# Designing a minibinder against the Lon protease domain

The binder covers a patch of strand edge and neighbouring loops on the proteolytic domain of Lon protease from Aster yellows witches'-broom phytoplasma.

Target: KEKIGSTNGLAYTYFGGDLLPVEVTYYKGKGQLVLTGKLGEVLKESAYTALSFIKANCQNLGIDANIFAENDFHIHLPEAAIPKDGPSAGITIATSLVSAITQKYIKKGLGMTGEITLRGNILAIGGLKEKAIAANRSGLDTIFIPQENLKDIEDIPEEVRNKLNIIPVSNISDVFSQVFVV

Starting binder: MKYTEEEIEEIFEELLKAITEAMRSGNPKLEDKAFEAMRERFEEILKVNGDIKLLKKYLSFYYL

The binder's second helix lies across target Y12 and Y14, while its tail runs between target Y12 and the P83–S88 loop. Every structure and outcome here is computed, with no lab measurement behind it. All mutations are in the binder, and each candidate is built on the current lead.

## E43D, L59F, F61L

Q: Suppose we introduce E43D, L59F and F61L. Is binding predicted to drop?

A: Yes, it is. Binder L59 rested against target Y14 and F15, whereas phenylalanine only grazes Y14. Position 61 loses touch with target D85, though D43 keeps the hydrogen bond to target Y14. Poorer packing at 59 or 61 may be responsible.

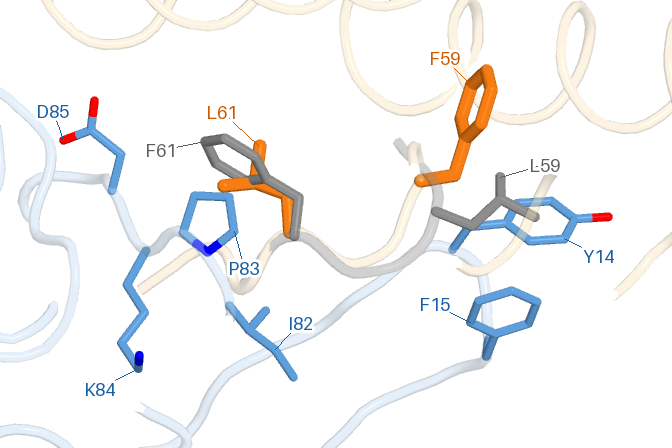
F61L and L59F near target Y14, F15 and P83–D85, with old side chains gray, new ones orange and target residues blue. In every panel, a dashed line is a polar contact in that particular model; some don't hold up in repeat predictions, and the text doesn't count them.

## E31A, L64F

Q: Should we expect E31A with L64F to be a downgrade?

A: Yes, a large one. A31 cannot hydrogen-bond to target Y12. The terminal phenylalanine reaches more target residues, including L10 and L77, but loses the backbone hydrogen bonds to target S88. The ring may be prying the tail out of place.

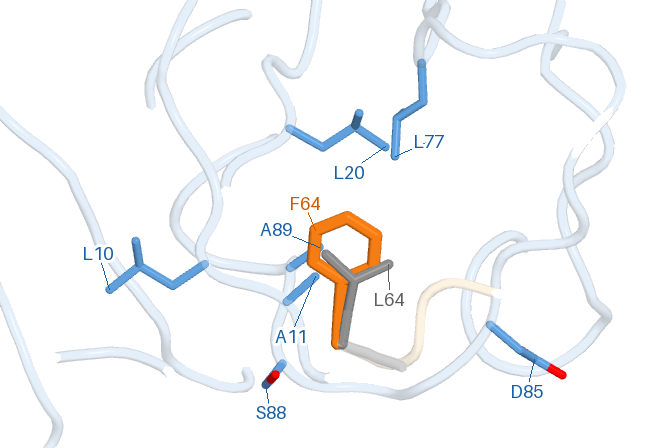
L64F among target L10, A11, L20, L77 and S88.

## F35Q, F61L

Q: Are F35Q and F61L together neutral for predicted binding?

A: No, they are very detrimental. Binder F35 spanned target Y12, T13 and Y14; glutamine hydrogen-bonds to Y12 but leaves the other two. L61 again misses target D85. Both positions may need a broad aromatic face.

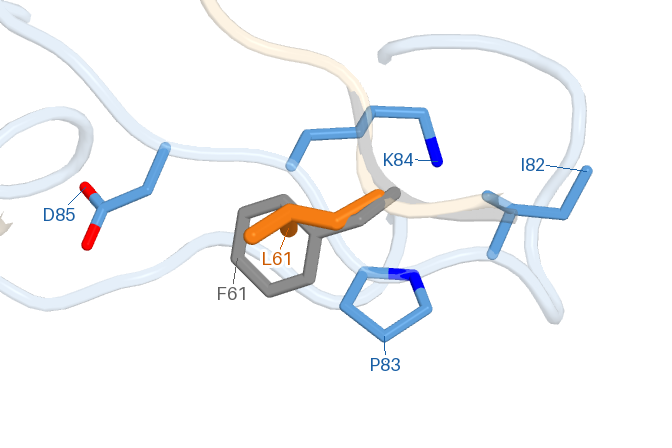
F61L beside target I82–D85.

## E31G, F42I

Q: Is the E31G, F42I candidate expected to bind worse?

A: No, about equally, and the current lead stays. Isoleucine still leans on target Y14. Glycine gives up the hydrogen bond to target Y12, but binder D32 supplies one, perhaps compensating.

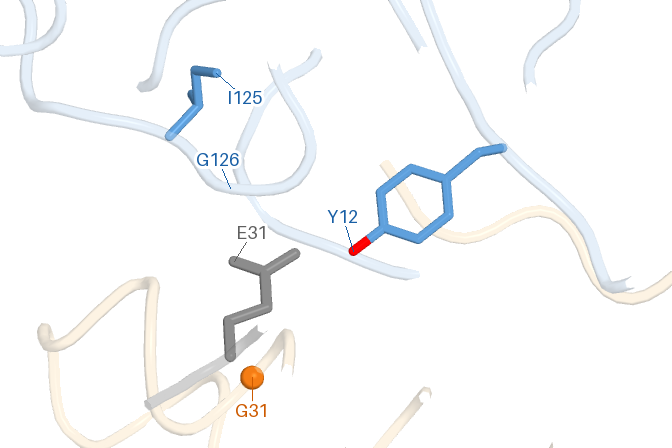
E31G near target Y12, I125 and G126.

## P28T, F35N

Q: Is P28T with F35N a predicted improvement or a regression?

A: A severe regression. Binder P28 sat against target A124 and I125, and F35 covered target Y12–Y14. The candidate cannot be placed reliably, so its contacts are unknown, but a polar residue at 35 again accompanies a steep fall.

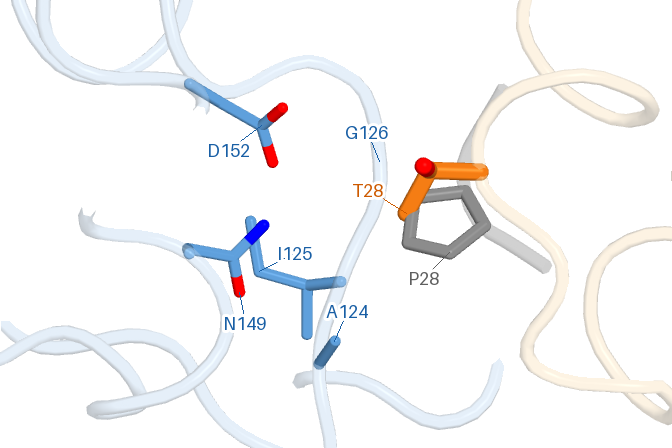
P28T near target A124–G126, with the candidate laid onto the earlier design's pose.

## M23Q, E31R

Q: Claim: M23Q with E31R makes a better predicted binder. Agree or disagree?

A: Disagree; it does far worse. Methionine covered target G86 and P87, while glutamine keeps only P87. Arginine trades target Y12 for the backbone of target I125, and binder F35 slips off target T13 and Y14. The helices may have shifted.

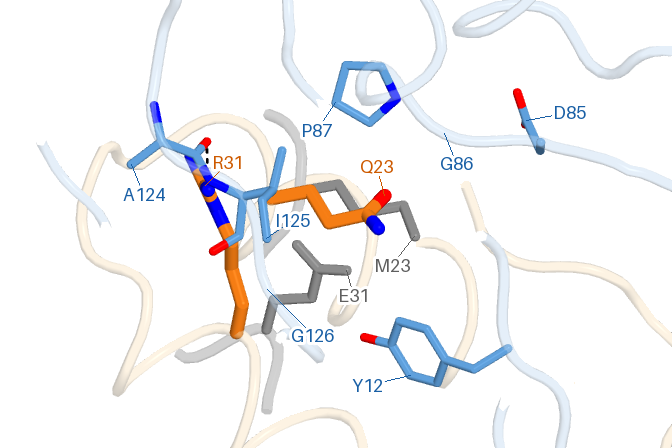
M23Q and E31R near target Y12, G86, P87 and I125.

## F61Y, L64A

Q: Suppose we make F61Y and L64A. Does predicted binding fall?

A: No, it rises, and both mutations enter the current lead. Tyrosine keeps the contacts with target P83–D85. Alanine gives up leucine's packing against target A11, L20 and A89, yet retains the backbone hydrogen bonds to target D85 and S88. Those bonds may matter more than filling the pocket.

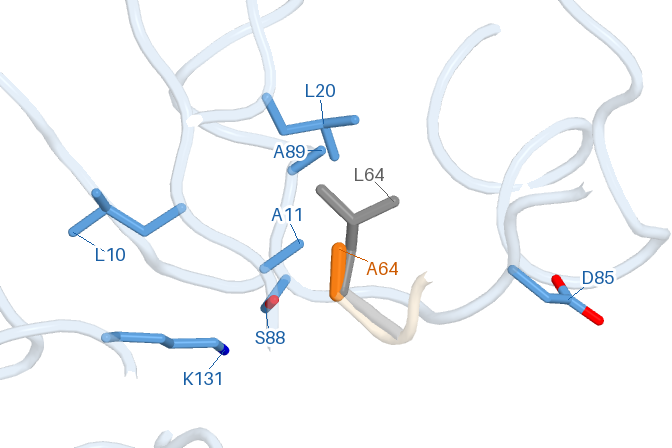
L64A near target A11, L20, D85, S88 and A89.

## M23E, D32N, Y62W

Q: Would M23E, D32N and Y62W count as a predicted downgrade?

A: Yes, a major one, with no trustworthy bound arrangement to inspect. Previously, binder M23 covered target G86 and P87, D32 bonded to target G127's backbone, and Y62 bonded to target D18. Burying a charge at 23 or crowding 62 are possible explanations.

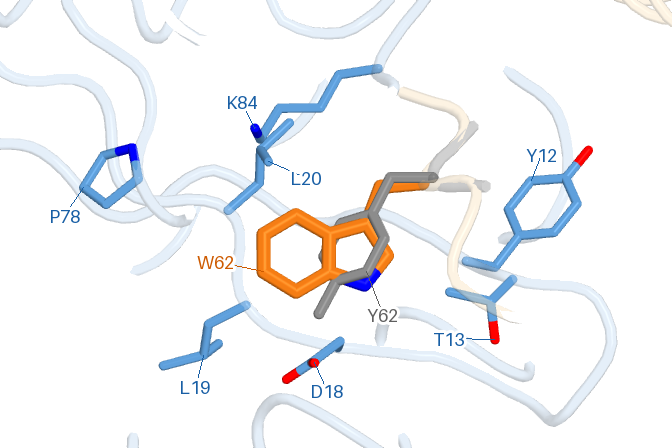
Y62W near target T13, D18, L20 and K84.

## E31N, I52V, Y61F

Q: Is combining E31N, I52V and Y61F expected to be neutral?

A: No, it is highly detrimental. N31 exchanges the hydrogen bond to target Y12 for contact with target G126, and V52 loses a faint touch on target F15. F61 contacts the same residues as tyrosine. These modest changes do not explain so large a fall.

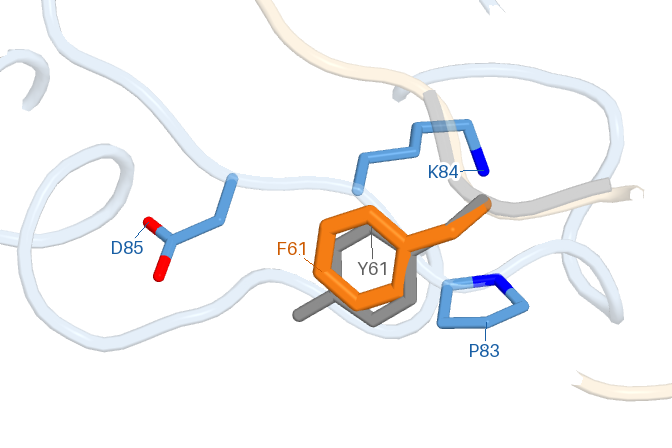
Y61F against target P83, K84 and D85.

## F42G, A64L

Q: Is the F42G, A64L candidate predicted to bind worse?

A: Yes, worse. Glycine nearly abandons target Y14 and may loosen the second helix. Leucine refills the pocket by target A11, L20 and A89, while binder R24 loses its salt bridge to target E45. Either mutation could be responsible.

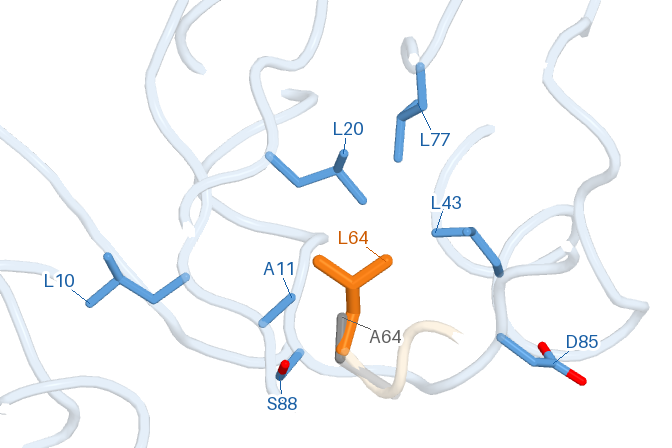
A64L near target A11, L20, L43 and S88.

## F42A, L59A, Y63F

Q: Do F42A, L59A and Y63F give a predicted improvement or a regression?

A: A large regression. Both alanines still touch target Y14, though position 59 loses target F15. F63 preserves its packing and backbone pairing with target Y12. The contacts explain little, but smaller side chains may support the binder's fold less well.

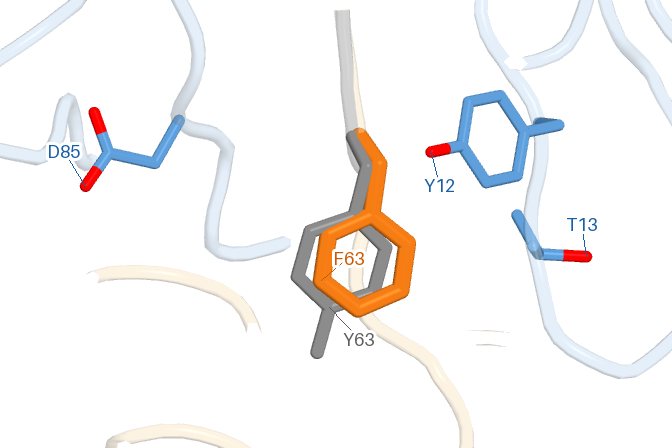
Y63F beside target Y12, T13 and D85.

## E31N, E43Q, Y63F

Q: Claim: E31N, E43Q and Y63F improve predicted binding. Agree or disagree?

A: Disagree; it is much worse. Positions 31 and 43 lose their hydrogen bonds to target Y12 and Y14 respectively. F63 keeps its backbone pairing with target Y12 but no longer packs against it. E31N and Y63F have each accompanied two large losses, though neither is tested alone.

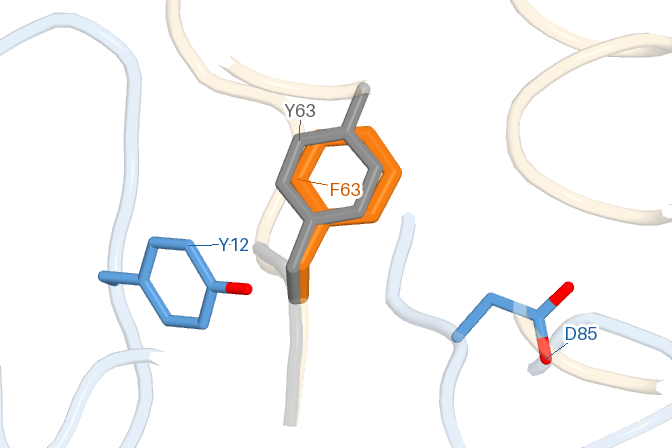
Y63F near target Y12 and D85.

## R39K, Y62K

Q: If we introduce R39K and Y62K, is binding expected to drop?

A: No, it is expected to rise, and both join the current lead. K39 still lies against target Y14, without arginine's hydrogen bond to that residue's backbone. K62 turns tyrosine's hydrogen bond with target D18 into a salt bridge and also bonds to target L19's backbone. That charge pairing is the likelier source of the gain.

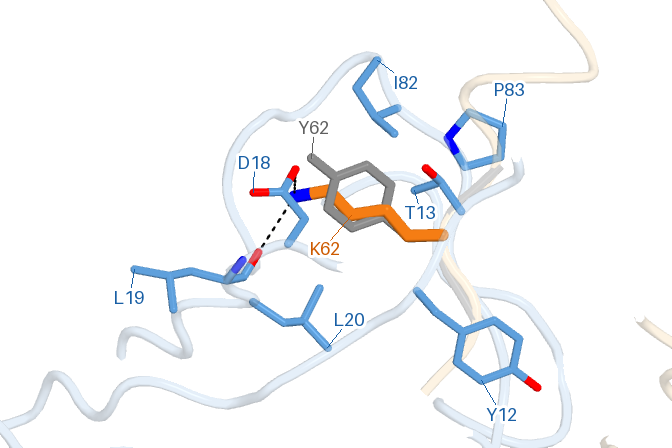
Y62K near target T13, D18, L19 and I82.

## T20V, D32V, L59A

Q: Should T20V, D32V and L59A be considered a predicted downgrade?

A: No, an upgrade, and all three are carried forward. V20, like threonine, only brushes target V42 and D85. V32 replaces a hydrogen bond to target G127 with packing on target G126. A59 keeps touching target Y14 and F15 and gains a backbone hydrogen bond with Y14, perhaps by allowing a closer approach. Since L59A also appeared in a losing candidate, its effect may depend on its neighbours.

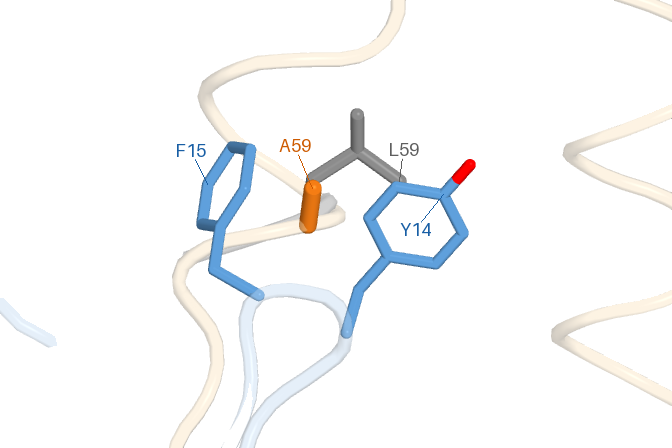
L59A beside target Y14 and F15.

## F42A, K62I

Q: Is F42A with K62I neutral for predicted binding?

A: No, it is detrimental, so the current lead stands. Isoleucine keeps the backbone bonds to target P83 and D85 but cannot form the salt bridge with target D18. A42 hardly reaches target Y14, and binder E43 loses its hydrogen bond there. Both losses may contribute.

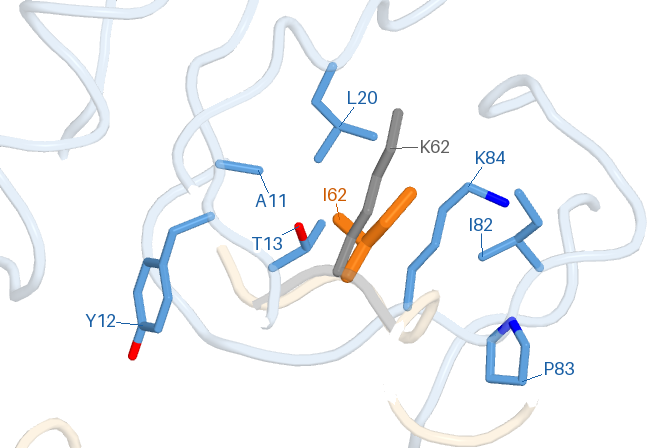
K62I near target T13, L20, I82 and K84.

## What this target wants

The best design carries T20V, D32V, R39K, L59A, F61Y, Y62K and L64A. It is predicted to bind far better than the start, with a confidently modelled interface.

Final binder: MKYTEEEIEEIFEELLKAIVEAMRSGNPKLEVKAFEAMKERFEEILKVNGDIKLLKKYASYKYA

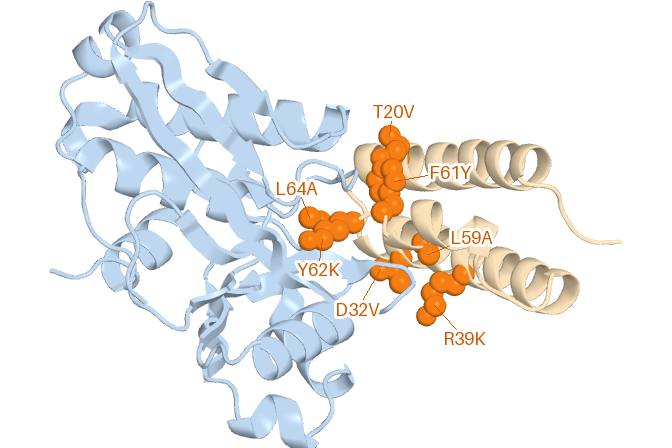
The final complex, with the target pale blue, the binder pale orange and side chains changed from the start as orange spheres.

Because mutations came in groups, these preferences are inferences. The predictions favor a binder tail that pairs its backbone with target Y12, P83, D85 and S88. Along that tail, they favor tyrosines at 61 and 63, lysine at 62 facing target D18, and a small alanine at 64.

Elsewhere on the binder, they favor F35 across target Y12–Y14, with a substantial hydrophobic residue at 42, E43 and A59 around target Y14. M23 covers target G86 and P87, R24 pairs with target E45, and P28 and V32 meet target A124–G126. E31 bonds to target Y12, although glycine is tolerated there alongside F42I.

The predictions argue against polar replacements at binder 23 or 35, alanine or glycine at 42, leucine at 61, phenylalanine at 63, and bulk at 64 that disturbs the tail's backbone hydrogen bonds.